Engineer: The target is CdiI immunity protein domain-containing protein, from Pseudomonas.

Target sequence: MKPKPNMMPLIGLLFVFNIENVCDEKREEVIVSKKINIDSELSELFDVLLKSEFLRYPPGAQDKYIEIINYYLKVGGSFDDLFEGMDTYFDQSIHDQRHFMEVLLSCLKCYQSENAPES

Starting minibinder: VTRRQNLRKQLLHGLYVLMAFIPGGENVPLDPDPSDPDQVDEVLDKLIANGSESIIAKTDEAIYRVTIAIGEDDNLVFSEPELLRRLPPN

Predicted starting complex, target first:
Amino acid sequence: MKPKPNMMPLIGLLFVFNIENVCDEKREEVIVSKKINIDSELSELFDVLLKSEFLRYPPGAQDKYIEIINYYLKVGGSFDDLFEGMDTYFDQSIHDQRHFMEVLLSCLKCYQSENAPES
Amino acid sequence: VTRRQNLRKQLLHGLYVLMAFIPGGENVPLDPDPSDPDQVDEVLDKLIANGSESIIAKTDEAIYRVTIAIGEDDNLVFSEPELLRRLPPN
């Protein structure tokens, strides 16, 4: 049986949402303005705040993030360690962490397919 | 936002991202451990004092070095991981 992958790298992916980082008040206002339990609003938030940074990472890192998320979704694992390891503007309003991560995974895959170079 | 706070944010972000860059890095804690504030602050102090600092990432399979430097406009630059040594299997 293989050990579970460490989910702590996902903190880097979601770092833009960290409440303890000093950040632009307008970014904070965008984050708190979205109803994160509504899929379309959550996807818009990822599109605005996360998409471009994710796409600047090397492809190997992008794939690793997707692999970690997909693993825990497939085996029915908990994301408690991830959400307990970071303070975000989301923590008090996320009622279904697994669904949150399902939407995130879908967005990341979509971003990769939209920006895949033809070769 | 102070200069120190900005650089600390970039360092912390880069350390977590490094766990995804380094082969097998997601399976072992880095040195510094980004979840340990004292370790992060130690590296930050050296980075600010010297303009650059090297860290060591030891995985089950290999030892890598990453050099962090303060670049233009106080943007941190992380080097690609440099393989120093492969480790025998356990």
């Amino acid at each position: 049986m293989k050990p579970k992958p460490n989910m702590m790298p996902l903190i880097g992916l979601l770092f833009v949402f960290n409440i303890e980082n000093v950040c632009d008040e307008k970014r904070e206002e965008v984050i708190v303005s979205k109803k994160i339990n509504i899929d379309s609003e959550l996807s818009e938030l990822f599109d605005v705040l996360l998409k471009s940074e994710f796409l600047r990472y090397p492809p190997g890192a992008q794939d690793k993030y997707i692999e970690i998320i997909n693993y825990y979704l497939k085996v029915g694992g908990s994301f408690d360690d991830l959400f307990e390891g970071m303070d975000t503007y989301f923590d008090q309003s996320i009622h279904d962490q697994r669904h949150f991560m399902e939407v995130l995974l879908s967005c990341l895959k979509c971003y990769q397919s939209e920006n895949a170079p033809e070769s | 936002v102070t200069r120190r706070q900005n650089l600390r944010k970039q360092l912390l972000h880069g350390l977590y991202v490094l766990m995804a860059f380094i082969p097998g890095g997601e399976n072992v804690p880095l040195d510094p451990d980004p979840s340990d504030p004292d370790q992060v602050d130690e590296v930050l102090d050296k980075l600010i004092a010297n303009g650059s600092e090297s860290i060591i990432a030891k995985t089950d399979e290999a030892i890598y070095r990453v050099t962090i430097a303060i670049g233009e406009d106080d943007n941190l630059v992380f080097s690609e991981p440099e393989l120093l040594r492969r480790l025998p299997p356990n």

Analyst: Every structure here, and every rise, fall or lack of change in binding, is computed rather than measured.

Engineer: Up, down or flat: binding after K9S and F21M, both in the binder's first helix?

Analyst: Predicted far up, and this becomes the working design. K9 lay against target F15 and N21, whereas the small serine hydrogen-bonds to the loop backbone at target E20 and V22. Binder R8 gains a salt bridge to that E20, which binder L12 now touches too. M21 keeps phenylalanine's contact with target P58 but loses A61. Serine plausibly lets the loop settle closer, though the two mutations share the credit.

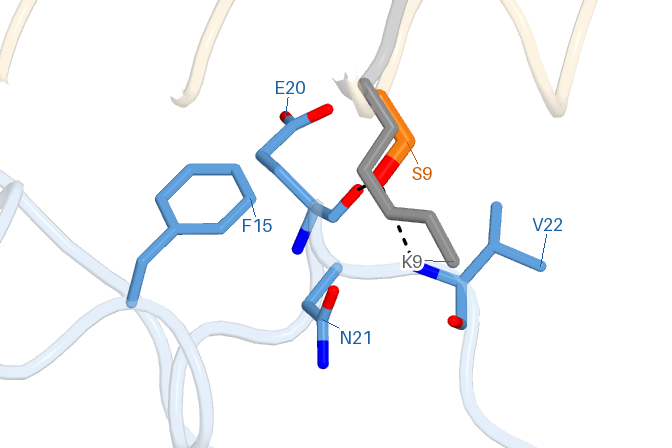
K9S near target F15, E20, N21 and V22, with the old side chain gray, the new one orange and target residues blue. Throughout, dashed lines are the polar contacts of just the one model drawn; the text follows the consensus of the predictions, so the two can differ.

Engineer: Would I22M and P23N, in the loop after that helix, strengthen the binder's grip?

Analyst: No, the modelled grip weakens. Both old residues only grazed target K64, and neither replacement makes a lasting contact. Binder S9 gains a hydrogen bond to target N21, but binder M19 loses target M8. Removing the rigid proline may loosen the loop.

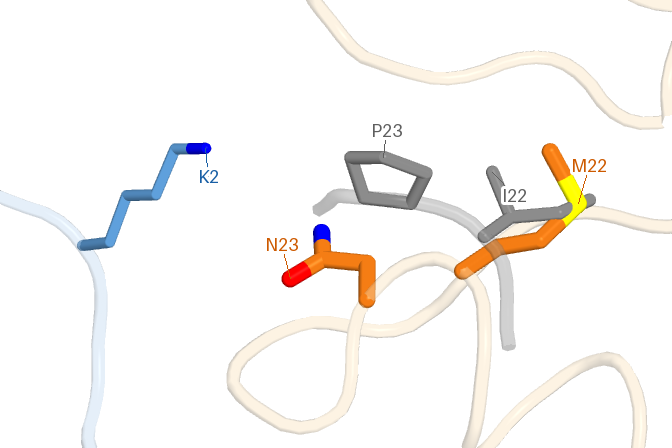
P23N and I22M near target K2, with the old binder laid onto the new pose.

Engineer: Evaluate L12Y in the first helix: better binder, worse binder or equivalent?

Analyst: Equivalent, by prediction, so leucine stays. Tyrosine keeps leucine's contacts with target F15 and E20, reaches I11 and hydrogen-bonds to N18. There seems to be room for a ring, but the added contacts bring no clear benefit.

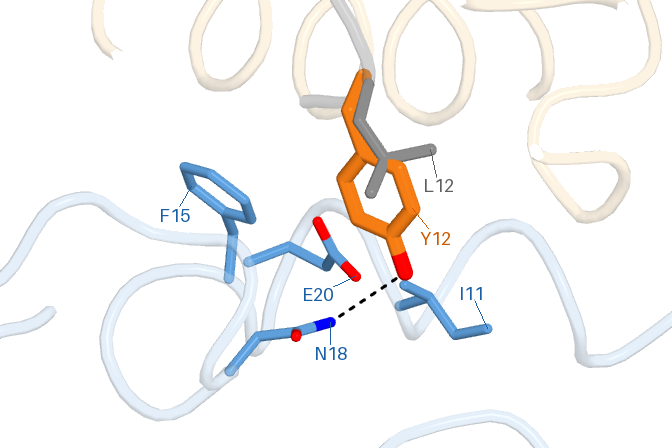
L12Y with target I11, F15, N18 and E20.

Engineer: Does binding go up, down or stay flat with L12A plus E26V in the binder's loop?

Analyst: It is expected to go down. Alanine still touches target F15 but no longer reaches E20. Valine rests against target K64, giving up glutamate's salt bridge to it and a backbone hydrogen bond to target N6. Either mutation could be responsible.

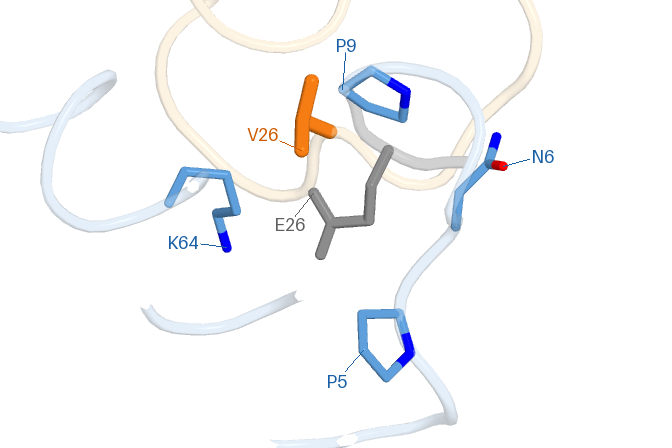
E26V with target P5, N6, P9 and K64.

Engineer: Would S9E tighten the hold on the target?

Analyst: No, the predicted hold is far weaker. Glutamate still hydrogen-bonds to the target's loop backbone, now at N21 and V22, but binder R8 and L12 both lose target E20. A longer, negative side chain beside that acidic residue probably pushes it away.

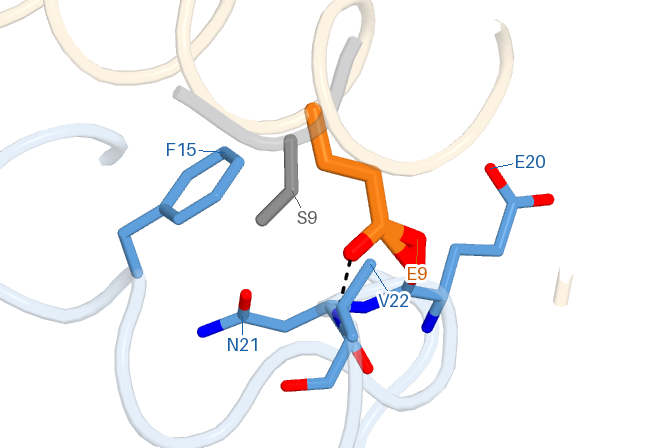
S9E with target F15, E20, N21 and V22.

Engineer: How do V1M, at the binder's tip, and L12N rate: better, worse or equivalent?

Analyst: Worse, as modelled. Methionine touches target V22 just as valine did. Asparagine, however, loses target E20 and only brushes F15. A short polar side chain is a poor cover for an aromatic ring, so I suspect L12N, though it is not isolated.

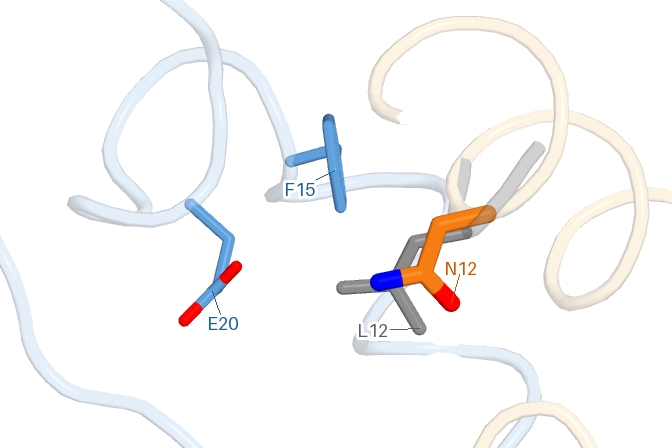
L12N with target F15 and E20.

Engineer: A20V, late in the first helix: up, down or flat?

Analyst: Predicted up, and the mutant becomes the working design. Alanine touched only target Y65. Valine meets target P9, A61, K64 and Y65, and its backbone hydrogen-bonds to K64. Its branched side chain appears to fill a largely nonpolar hollow that alanine left partly empty.

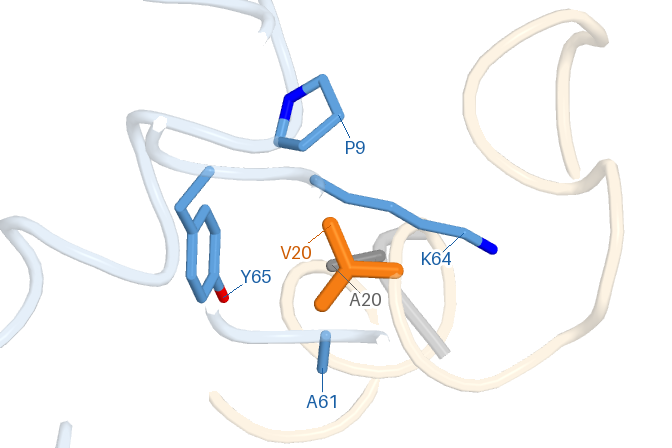
A20V with target P9, A61, K64 and Y65.

Engineer: Would P23A strengthen the grip?

Analyst: No, the computed grip weakens. Proline hardly met target K64, and alanine has no consistent partner. Yet binder V20 loses target P9, and binder E26 lies less snugly against K64. Proline probably holds its neighbors in position, which also fits the result with P23N.

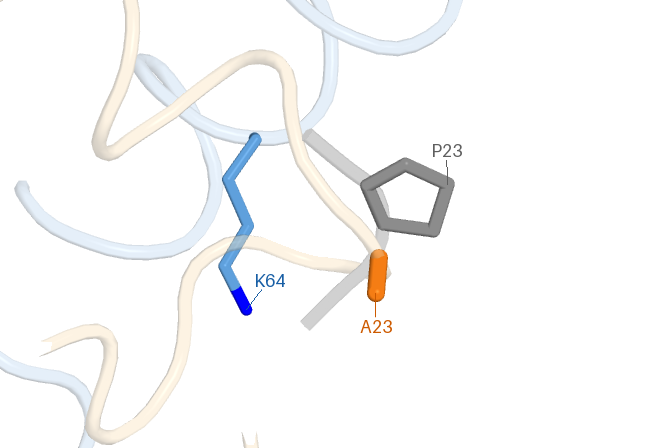
P23A beside target K64.

Engineer: Evaluate V20A with E26F: better, worse or equivalent?

Analyst: Far worse in the prediction. Alanine gives up target P9, A61 and K64, touching just Y57 and Y65. Phenylalanine trades the K64 salt bridge for contacts with target P9, K64, Y65 and I68, while binder H13 loses its hydrogen bond to the backbone of target G12. Undoing the valine likely explains part of the drop, and the bulky ring may shift the fit further.

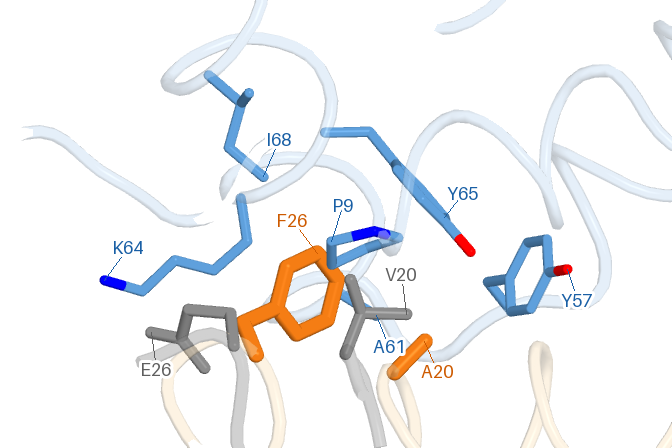
E26F and V20A with target P9, Y57, A61, K64, Y65 and I68.

Engineer: Which way does binding move with S9R and V17M in the first helix, if at all?

Analyst: Predicted binding falls steeply. Arginine reaches target F15, N21 and C23 but forfeits serine's hydrogen bonds to the backbone of E20 and V22, and binder L12 loses E20. Methionine keeps valine's contact with target Y57 and adds Y65. The mutations are not separated, but long side chains of either charge have now fared poorly at binder position 9, suggesting that size matters.

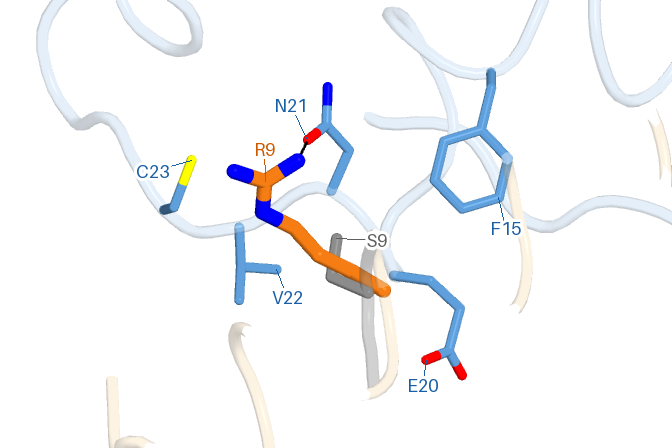
S9R with target F15, E20, N21, V22 and C23.

Engineer: Would E26N improve the binder's hold?

Analyst: No, modelled binding stays roughly where it was, and glutamate remains. Asparagine replaces the salt bridge to target K64 with a neutral hydrogen bond. The charge pair seems dispensable, perhaps because surrounding water already screens it.

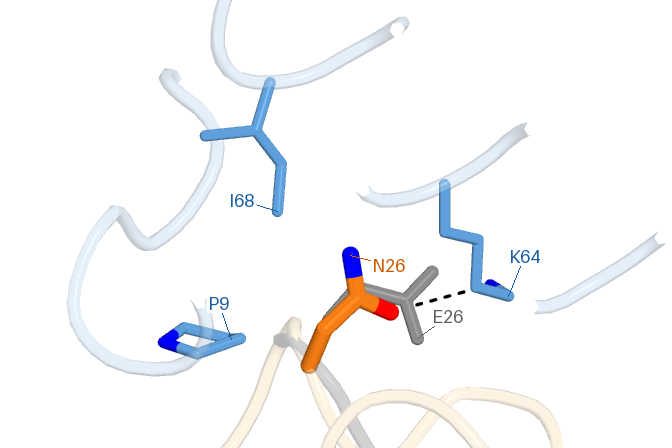
E26N with target P9, K64 and I68.

Engineer: H13Q and V17S, a helical turn apart: better binder, worse or equivalent?

Analyst: A worse binder, by prediction. Histidine lay against target G12 and F15 and hydrogen-bonded to E53 and the G12 backbone. Glutamine keeps only F15. Serine stays against target Y57 and adds a hydrogen bond to it, while binder V20 loses target P9. The cost could come from histidine's lost bonds, valine's lost nonpolar surface, or both.

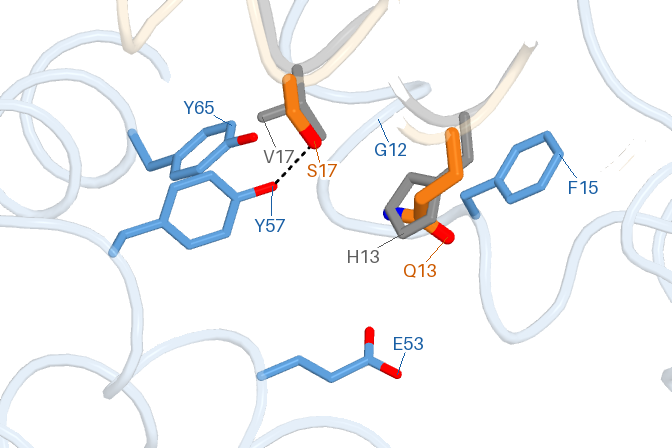
H13Q and V17S with target G12, F15, E53, Y57 and Y65.

Engineer: Up, down or flat for V20A with N27A in the loop?

Analyst: Down, in the computed result. Asparagine had no regular partner, and A27 picks up target P9. But A20 retains only target Y65, and binder E26 sits less closely against K64. Since valine beat alanine on its own, V20A is the likelier cause.

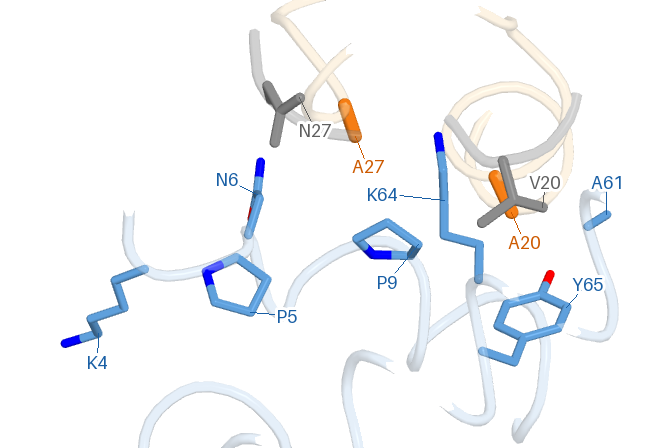
V20A and N27A with target K4, P5, N6, P9, A61, K64 and Y65.

Engineer: Would V1M with I22E make the grip stronger?

Analyst: No, it is expected to weaken. Methionine again preserves the contact with target V22. In the working design, the backbone of binder I22 hydrogen-bonds to target K64, and with glutamate that bond disappears and no salt bridge forms. The loop may have shifted, though V1M could also contribute.

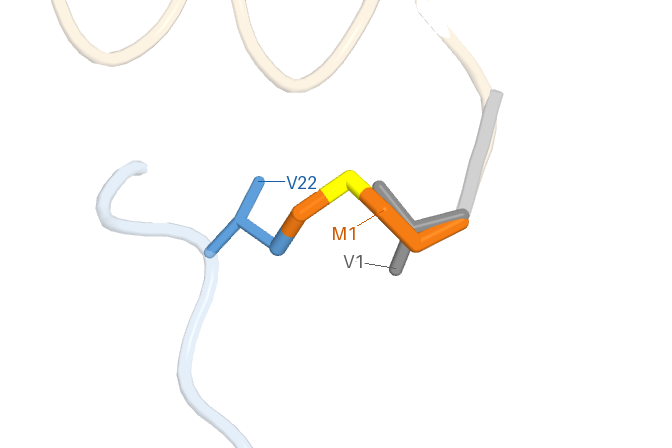
V1M beside target V22.

Engineer: Evaluate E26L with P29E, in the binder's first strand: better, worse or equivalent?

Analyst: Predicted better, and this becomes the working design. Leucine gives up the salt bridge and nestles among target P5, K64, E67 and I68. The backbone of binder G24 gains a hydrogen bond to K64, and binder N27 gains one to the backbone of target K4. Leucine seems to suit the nonpolar surface around the lysine's stem. Position 29 stays clear of the target with either residue, but losing its proline could help indirectly, so the credit is shared.

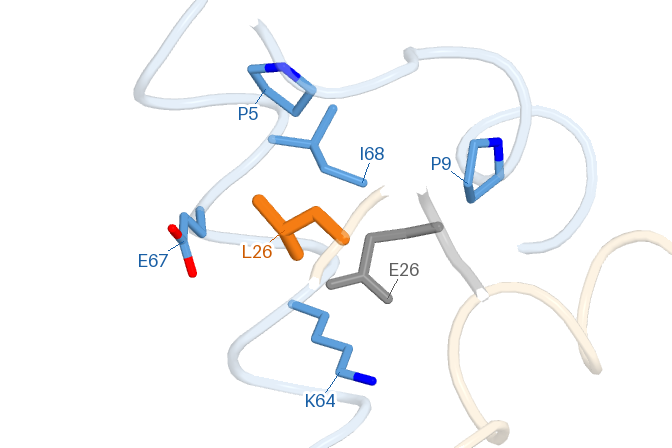
E26L with target P5, P9, K64, E67 and I68.

Engineer: Is binding up, down or flat after Y16R in the first helix?

Analyst: Far down, as modelled. Arginine keeps tyrosine's contacts with target M8 and I11 and adds G12, but a charged group is probably costly on that greasy patch. Farther away, binder S9 lies less closely against target V22, and binder N27 loses its bond to K4, hinting at a wider disturbance.

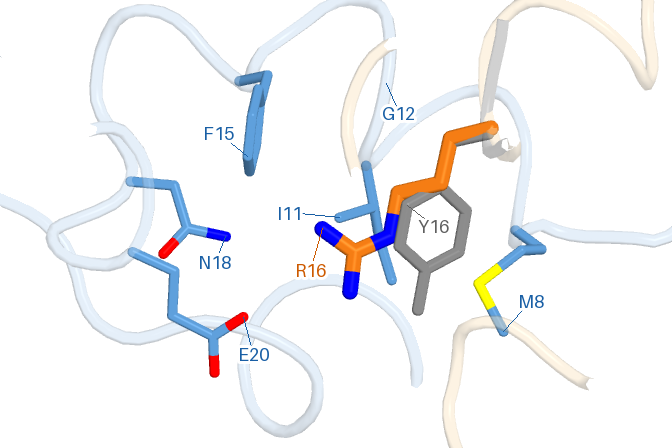
Y16R with target M8, I11, G12, F15, N18 and E20.

Engineer: Would H13K strengthen the grip?

Analyst: No, predicted binding is about the same, so histidine stays. Lysine keeps target F15 and turns the hydrogen bond with E53 into a salt bridge. It loses target G12, which binder V17 picks up. Reaching E53 may be what counts, since glutamine did not.

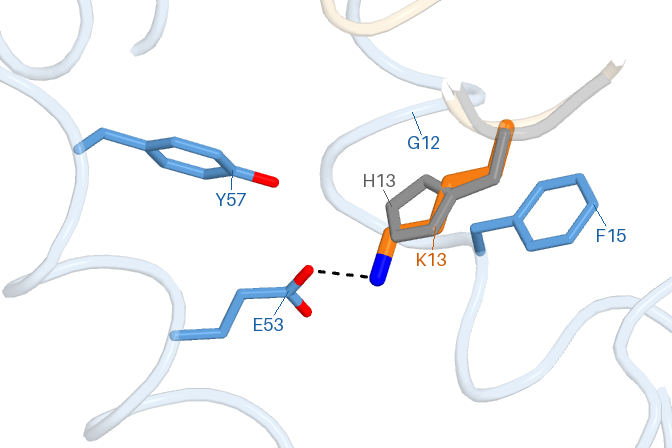
H13K with target G12, F15, E53 and Y57.

Engineer: Which design is best overall?

Analyst: The one carrying K9S, A20V, F21M, E26L and P29E. It is predicted to bind far better than the starting design, with a confidently modelled interface.

Final sequence: VTRRQNLRSQLLHGLYVLMVMIPGGLNVELDPDPSDPDQVDEVLDKLIANGSESIIAKTDEAIYRVTIAIGEDDNLVFSEPELLRRLPPN

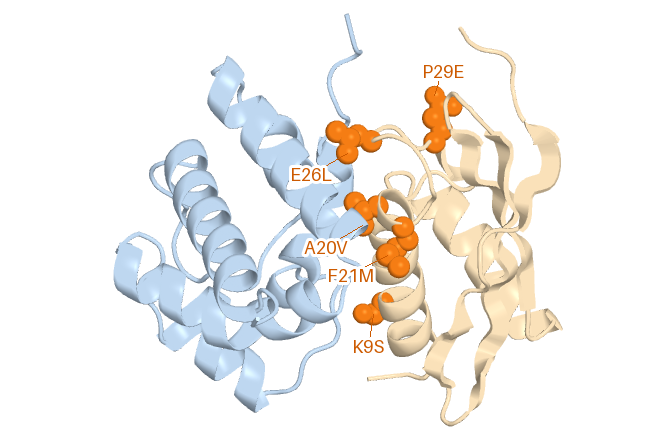
The final complex, with the target pale blue, the binder pale orange and side chains that differ from the start as orange spheres.

Engineer: What does this target want from a binder?

Analyst: The predictions favor a helix with closely fitted side chains, followed by a well-shaped loop. At binder position 9 they favor small, polar serine against the target's loop backbone, leaving binder R8 free to pair with target E20. Position 12 takes leucine or tyrosine over target F15, and position 13 takes histidine or lysine reaching target E53. The nonpolar center relies on binder Y16 against target M8 and I11, and binder V20 among target P9, A61, K64 and Y65, with binder V17 and M21 covering target Y57 and P58.

In the binder's loop, they favor keeping I22 and P23, with backbone hydrogen bonds from positions 22 and 24 to target K64, and leucine at 26 near target P5 and I68. They disfavor long charged residues at binder position 9, arginine at 16, alanine at 20 and replacing the proline at 23. Short side chains at 12 and phenylalanine at 26 also look unpromising, though those appear only alongside other mutations.